The DUF5655 domain-containing protein from Sphingobacteriaceae poses a problem of mixed chemistry. At this site a tryptophan, a phenylalanine and a methionine lie among arginines and other polar residues, mostly on loops. A binder has to cover the greasy groups while leaving the charged ones with water or a suitable partner.

Target sequence: MKDRVIKNDWRTFDMPELCEVAKMNRALSKEEYQLLVCGFKPRDMDDRWFLYVQNDWVFLHRSWTGHCIFKLKLEVSSDNVILTDIHINRDSDQYRSVNLEADKDEVNSILTSLLGLIRSSFC

Starting binder, a 116-residue nanobody: EVKLVESGGGLVQPGGSLRLSCAASGSGVSLLLMGWYRQTPGKQRDLVADILRSGIMGYGDSVKGRFTISRDNTKNTVYLQMNSLKPEDTAVYYCYGVDSDDDAYWGQGTQVTVSS

Here is the predicted structure of the unmutated complex.
Amino acid sequence: MKDRVIKNDWRTFDMPELCEVAKMNRALSKEEYQLLVCGFKPRDMDDRWFLYVQNDWVFLHRSWTGHCIFKLKLEVSSDNVILTDIHINRDSDQYRSVNLEADKDEVNSILTSLLGLIRSSFC
Amino acid sequence: EVKLVESGGGLVQPGGSLRLSCAASGSGVSLLLMGWYRQTPGKQRDLVADILRSGIMGYGDSVKGRFTISRDNTKNTVYLQMNSLKPEDTAVYYCYGVDSDDDAYWGQGTQVTVSS
Repeated sequence: MKDRVIKNDWRTFDMPELCEVAKMNRALSKEEYQLLVCGFKPRDMDDRWFLYVQNDWVFLHRSWTGHCIFKLKLEVSSDNVILTDIHINRDSDQYRSVNLEADKDEVNSILTSLLGLIRSSFC
Repeated sequence: EVKLVESGGGLVQPGGSLRLSCAASGSGVSLLLMGWYRQTPGKQRDLVADILRSGIMGYGDSVKGRFTISRDNTKNTVYLQMNSLKPEDTAVYYCYGVDSDDDAYWGQGTQVTVSS
């Protein structure tokens, strides 16, 4: 059994105080949730994201700089797993996007891609 | 287009010192992260050192205590002071940088050879 990825497996910096908070409301299947909590550690220089789950939060860090660009709140119930809130880095020295809907689309794309990679690695 | 130009490589005896420089040029680019990787033939590039615009530094385990990274943000230039050089430090040293859009840039590399 492969150990889950944890914060100290990579260089990370916390989300800055200058951030935007918005609703995400993405539903996850139980399988997707189980994969997500495994996390993702970059395999090589072409992987751009480090992902870990801690205390009902999903953290997305740029692999090169270690900056936390997104974090998402998990709400887990017996019937449902939902990513309810997204926190988005708004420090222009770390992340230059200012478009909320583009950021949500980007996060959805990142999560879909990483879940596929985690699934293929047999967490 | 961002261009990274390394200088300062060469041949040095064990125990000697070299100082590498890397200057970034290009329209309006400001690099969040600058640093060096090194590569020996047939191997992947290994992190030597990097430095964020804020001044926070990272070092590979094999160079910690011997190498010092610094940067001049006004010149978009990063420096690597390499002291107590060993034959194992022989490699091509590649400057790299990352901007706020997560785009990475690489220099052409400079050879460092540590040999008697």

All structures and binding outcomes here are computed predictions, and none has been measured in an experiment. Residues are numbered sequentially along each chain, without an antibody numbering scheme. Every substitution is in the binder, and each mutant is built on the running best, initially the starting design.

## Mutant 1

Q: Where is D50N/D102E predicted to land relative to the running best?

A: Below it. In CDR2, D50 forms a salt bridge with target R11, which neutral asparagine reduces to a hydrogen bond. In CDR3, D102 pairs with both target R48 and R62. The longer glutamate reaches target W64 but keeps a salt bridge only to R62. Lost charge pairing at either position could explain the decline.

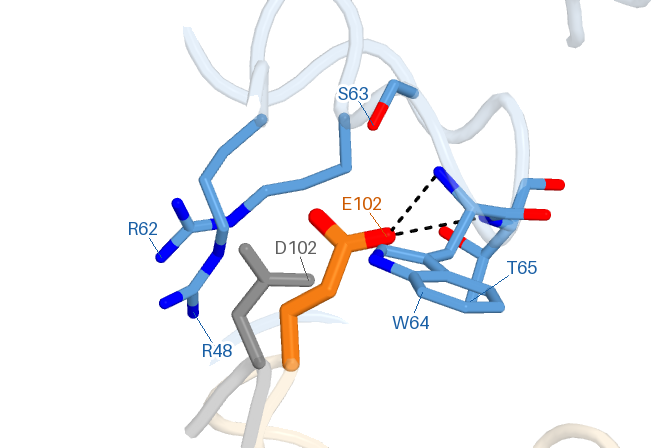
D102E is shown beside target R48, R62 and W64, with the old side chain gray, the new one orange and the target's residues blue. These views use one predicted model apiece and draw its polar contacts as dashes; the discussion ignores those that don't recur across predictions.

## Mutant 2

Q: Would L52A/S100G strengthen the binder's predicted grip?

A: No, it weakens it greatly. L52 in CDR2 rests against target F13 and T65, while S100 in CDR3 hydrogen-bonds to target R96. Both substitutions strip away side-chain atoms, and glycine may also loosen the loop. The mutant cannot be placed reliably on the target, so these reasons are inferences.

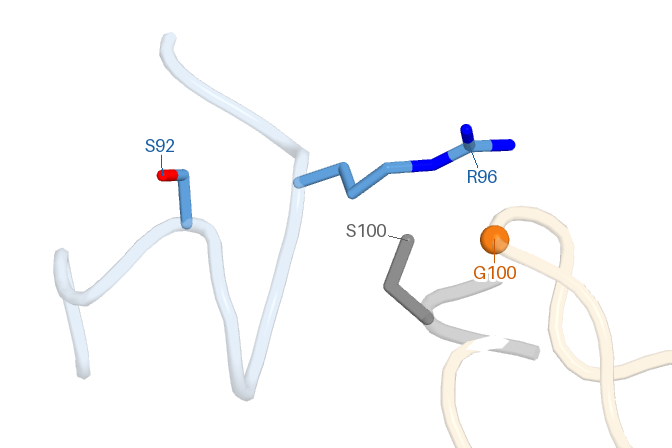
S100G is shown with target S92 and R96.

## Mutant 3

Q: If L32S/D102W were made, would it be expected to lose grip?

A: Yes, its modelled grip loosens. L32 in CDR1 lies against target D93 and Q94, and serine offers less surface. Tryptophan at 102 removes the charge that pairs with target R48 and R62. Either change could matter, but the new contacts are uncertain.

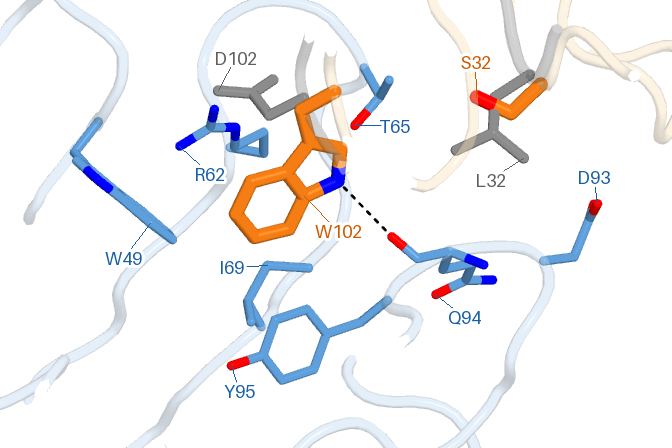
D102W and L32S are shown with target R62, T65, D93 and Q94.

## Mutant 4

Q: Would L52V/D101Y make the binder better?

A: Probably not; the prediction is far worse. Valine shortens the side chain that reaches target F13 and T65. Tyrosine replaces a small CDR3 acid beside the positive target R96 with a bulky neutral ring. No dependable complex emerges to show which change hurts.

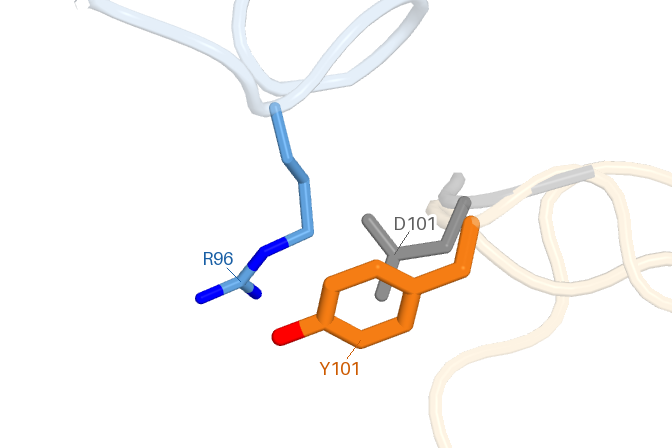
D101Y is shown with target R96.

## Mutant 5

Q: Does L52R/D101N make this a weaker binder in the prediction?

A: Yes, weaker. Arginine puts a charge where leucine meets target F13, and asparagine removes the negative charge next to target R96. Both plausibly suit their neighbours less well, though the binding arrangement is unresolved.

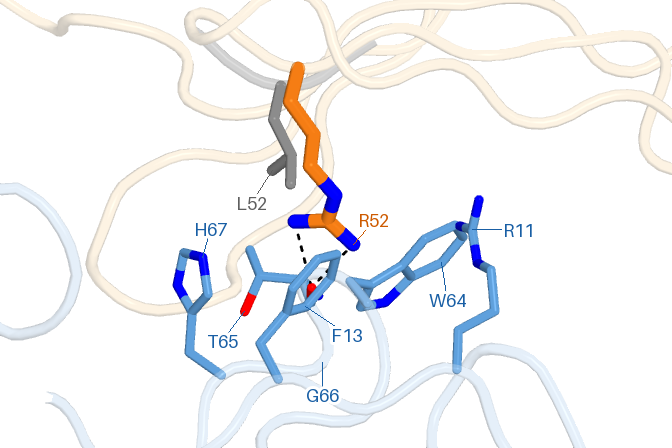
L52R is shown with target R11, F13, T65 and H67.

## Mutant 6

Q: Where does the modelled I56R/V98D mutant land against the running best?

A: Far below it. I56 in CDR2 touches target F13, and V98 in CDR3 touches target W64. Both hydrophobic side chains become charged. The cost of shedding water beside those rings is a likely reason, although there is no trustworthy structure to confirm it.

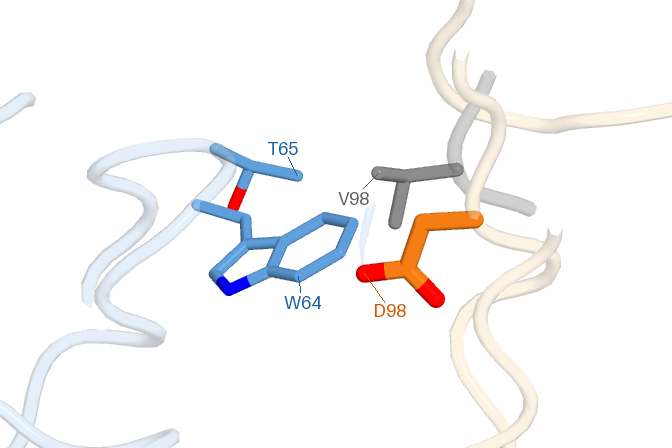
V98D is shown with target W64 and T65.

## Mutant 7

Q: Would L52I/V98Q be expected to strengthen the grip?

A: No, predicted binding falls sharply. Isoleucine keeps leucine's size but moves its branch, which may spoil the fit against target F13 and T65. Glutamine brings a polar amide to the position beside target W64. The mutant's placement is too uncertain to separate these effects.

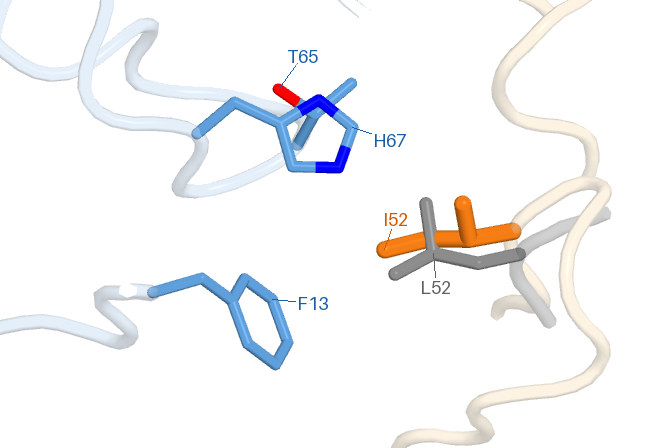
L52I is shown with target F13, T65 and H67.

## Mutant 8

Q: If G58R/S100P were made, would it lose grip on the target?

A: No, its grip is predicted to tighten, and it becomes the running best. Proline gives up serine's hydrogen bond to target R96 but lies against both D93 and R96, and it may stiffen CDR3. In CDR2, G58 only grazes target R11, whereas arginine packs against it despite their like charges. Binder A104 also gains contact with target W64. Added packing may outweigh the polar costs, but neither substitution can be credited alone.

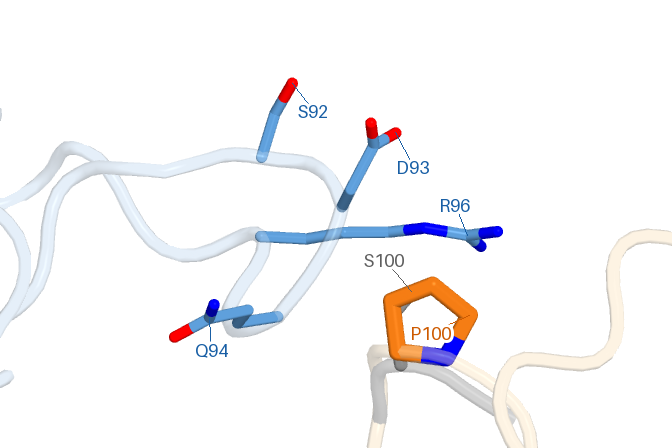
S100P is shown with target D93, Q94 and R96.

## Mutant 9

Q: Would Y96V improve the binder?

A: Probably, yes, and by a large predicted margin, so it is carried forward. Both tyrosine and valine at this CDR3 position touch target W64. Around them, binder Y37 picks up a contact with W64 also seen at the start, while binder L33 leaves W64 and binder R45 leaves target M45. This single substitution owns the gain, although the contacts do not fully explain it. A compact side chain may let the target's tryptophan settle more comfortably.

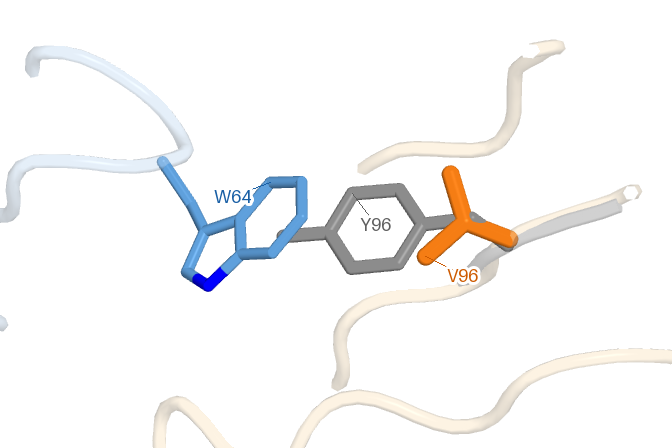
Y96V is shown with target W64.

## Mutant 10

Q: Does S30T/L52P weaken predicted binding?

A: Yes, by a lot. S30 in CDR1 only brushes target R96, and threonine makes no lasting contact. Proline at 52 loses leucine's packing against target F13 and T65 and scarcely reaches R11. Nearby, binder I56 trades target F13 for a backbone hydrogen bond to R11, and binder R53 loses its salt bridge to target D93. The pattern suggests that proline distorts CDR2.

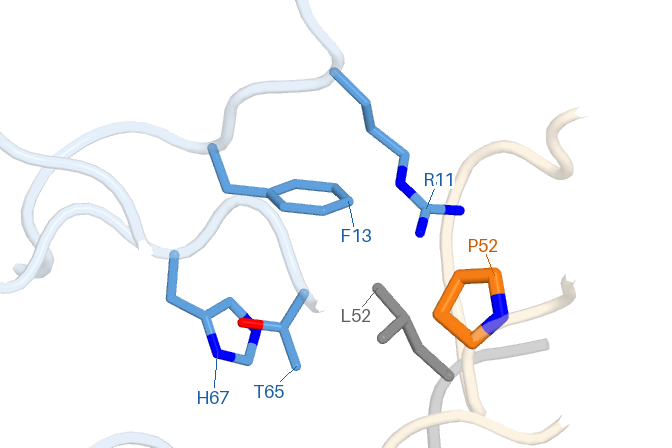
L52P is shown with target R11, F13 and T65.

## Mutant 11

Q: Where does the prediction put D101E/D102E relative to the running best?

A: About on par, so it is not kept. In the running best, D101 forms a salt bridge with target R96, which E101 hardly reaches. E102 keeps the bridge to target R62, loses the one to R48, and hydrogen-bonds to the target backbone at W64 and T65. Binder D103 takes over the pairing with R48, so gains and losses may cancel.

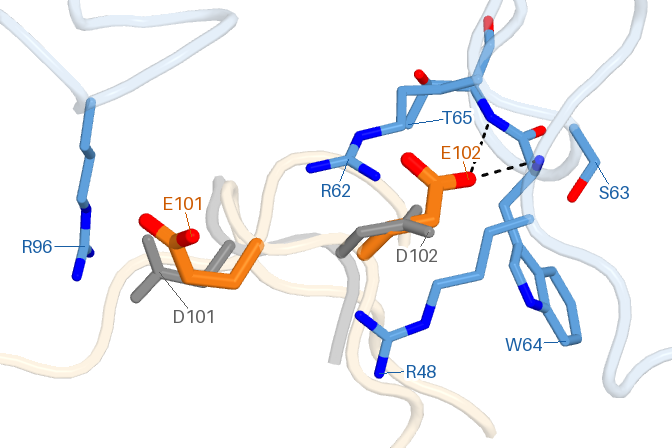
D101E and D102E are shown with target R48, R62, W64 and R96.

## Mutant 12

Q: Would V98P strengthen the modelled hold on the target?

A: No, it weakens it severely. Proline still touches target W64, as valine does. Elsewhere, binder L32 loses target T65 while other contacts form, which hardly explains such a drop. Proline restricts the backbone and lacks an amide hydrogen, so it may disturb the base of CDR3.

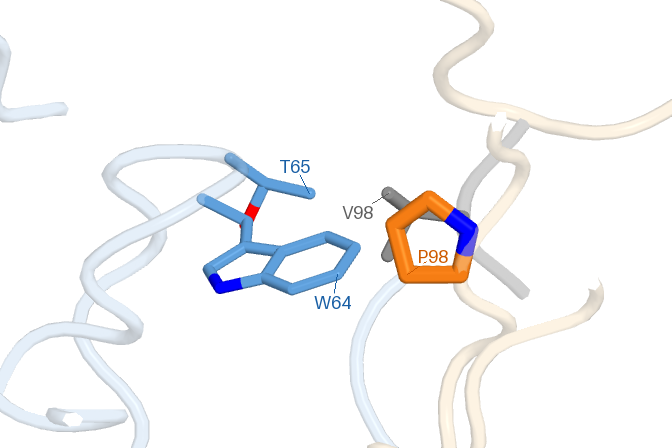
V98P is shown with target W64 and T65.

## Mutant 13

Q: If L52D/I56V were made, would its hold slip?

A: Yes, it is predicted to loosen. L52 and I56 both press against target F13, whereas aspartate and valine only skim it. Position 52 also loses target T65. A short acid and a smaller hydrophobe probably leave this patch poorly covered.

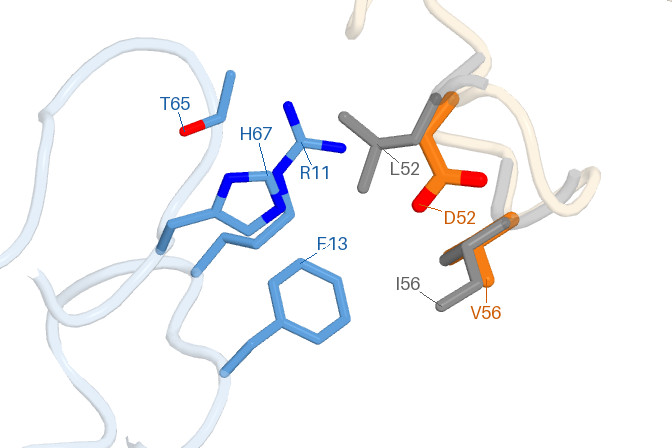
L52D and I56V are shown with target F13 and T65.

## Mutant 14

Q: Would R53Y/D102Y give a better binder?

A: Probably not; predicted binding looks unchanged, and the running best stays. In CDR2, Y53 loses arginine's salt bridge to target D93 and finds no steady partner. Y102 gives up the bridges to target R48 and R62 but lies against R62 and T65, with backbone-mediated hydrogen bonds to R48 and Q94. These contacts, with a new bridge from binder D103 to target R48, may compensate.

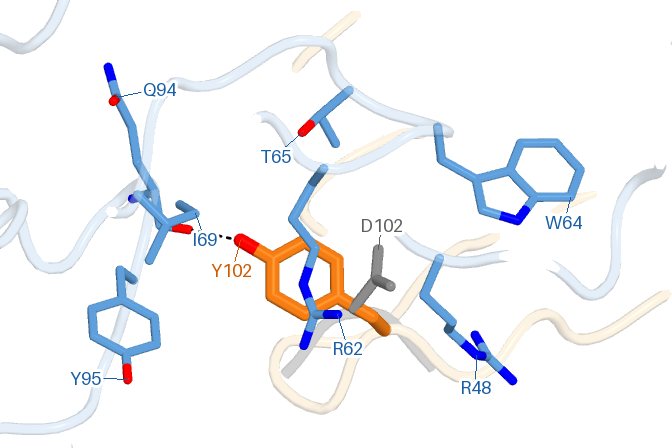
D102Y is shown with target R48, R62, T65 and Q94.

## Mutant 15

Q: Is R58Q/V98E expected to be a weaker binder?

A: Yes, weaker. Q58 stays against target R11 without the charge repulsion. E98 still touches target W64 and adds salt bridges to R48 and R62. These changes look favorable and do not explain the result. Binder Y37 does lose contact with W64, and burying an acid beside that ring may cost more than the bridges repay.

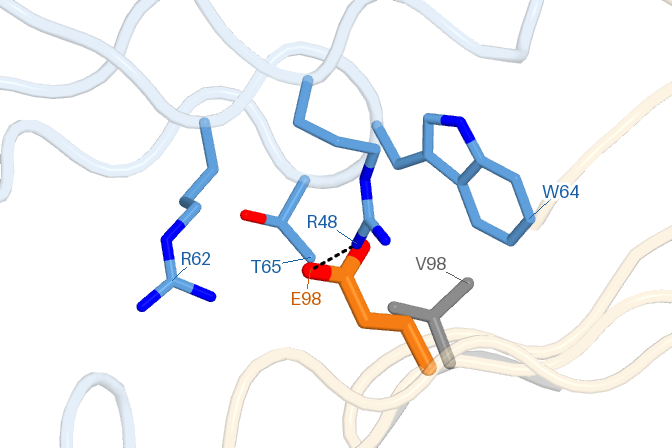
V98E is shown with target R48, R62 and W64.

## Mutant 16

Q: Where is L32I/L52F computed to land against the running best?

A: Above it, and both substitutions are kept. Phenylalanine retains leucine's contacts with target F13 and T65 and adds R11. A flat ring suits both an aromatic neighbour and the face of an arginine. I32 only grazes the target, where leucine lies against T65, H67, D93 and Q94. Binder D103 gains a salt bridge to target R48 as D102 loses its bridge to R62. F52 seems the likelier source of the gain, but it is not tested alone.

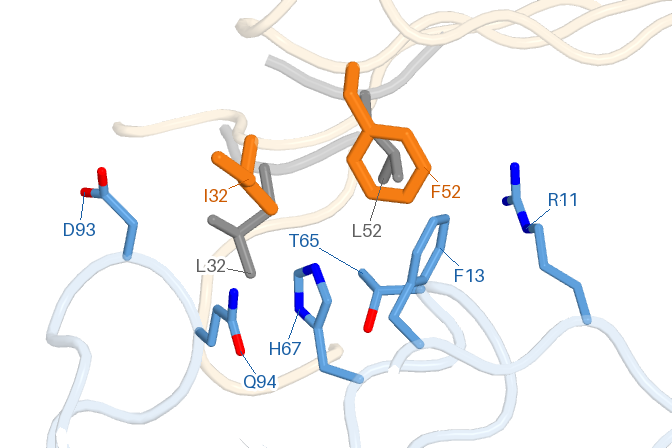
L52F and L32I are shown with target R11, F13, T65 and D93.

## Mutant 17

Q: Would P100L/A104I strengthen how the binder grips the target?

A: Yes, predicted binding strengthens, and this becomes the running best. L100 keeps proline's contacts with target D93 and R96, adds Q94, and makes a backbone hydrogen bond to R62. Further along CDR3, I104 reaches target R48 as well as the W64 that alanine touches. Binder D102 regains its salt bridge to R62, while binder R53 and D103 lose theirs. The larger hydrophobic side chains may together fill the interface better.

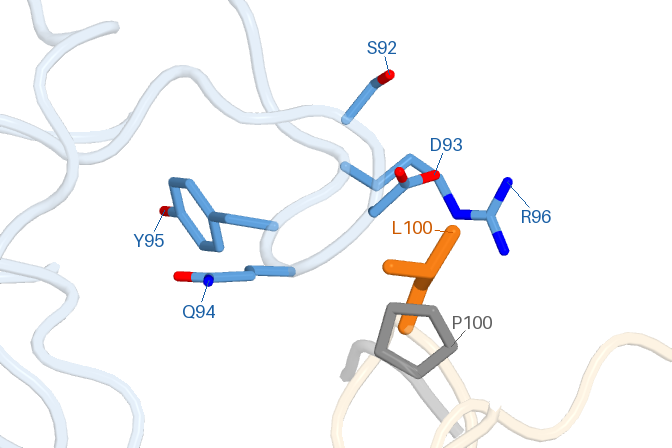
P100L is shown with target D93, Q94 and R96.

## The resulting design

Mutant 17 is the best design overall and is predicted to be far better than the start. It carries L32I/L52F/G58R/Y96V/S100L/A104I, and its interface is modelled with confidence.

Final sequence: EVKLVESGGGLVQPGGSLRLSCAASGSGVSLILMGWYRQTPGKQRDLVADIFRSGIMRYGDSVKGRFTISRDNTKNTVYLQMNSLKPEDTAVYYCVGVDLDDDIYWGQGTQVTVSS

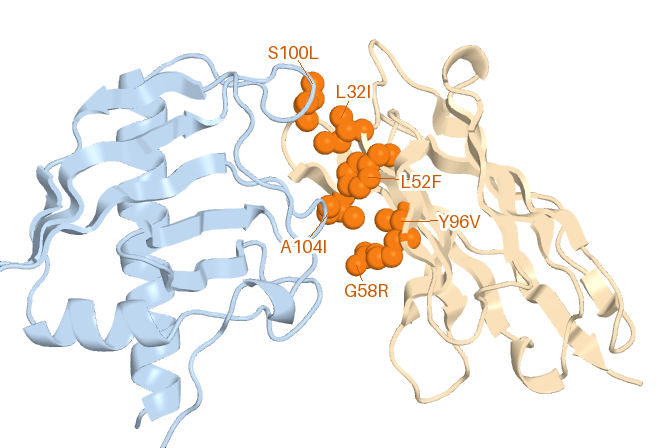
The whole final complex is shown with the target pale blue, the binder pale orange and the side chains that differ from the start as orange spheres.

## What this target wants

The predictions favor a hydrophobic surround for target W64. Compact valines at binder 96 and 98 supply it, together with I104 and the framework aromatics Y37 and W106, both of which also cover target M45. Valine in place of tyrosine at 96 is the only gain traced to a single substitution.

At target F13, the favored pair is phenylalanine at binder 52 and isoleucine at 56, with binder I32 and L33 helping to cover target T65. On the polar side, the best design lays L100 across target D93, Q94 and R96, and sets acids at binder 101 and 102 against the target's arginines. Individual salt bridges appear replaceable when other contacts compensate, and binder R58 is tolerated beside target R11.

The predictions argue against proline at binder 98. They also disfavor polar or acidic residues there, and small, beta-branched, charged or proline residues at 52, although that evidence comes from paired substitutions.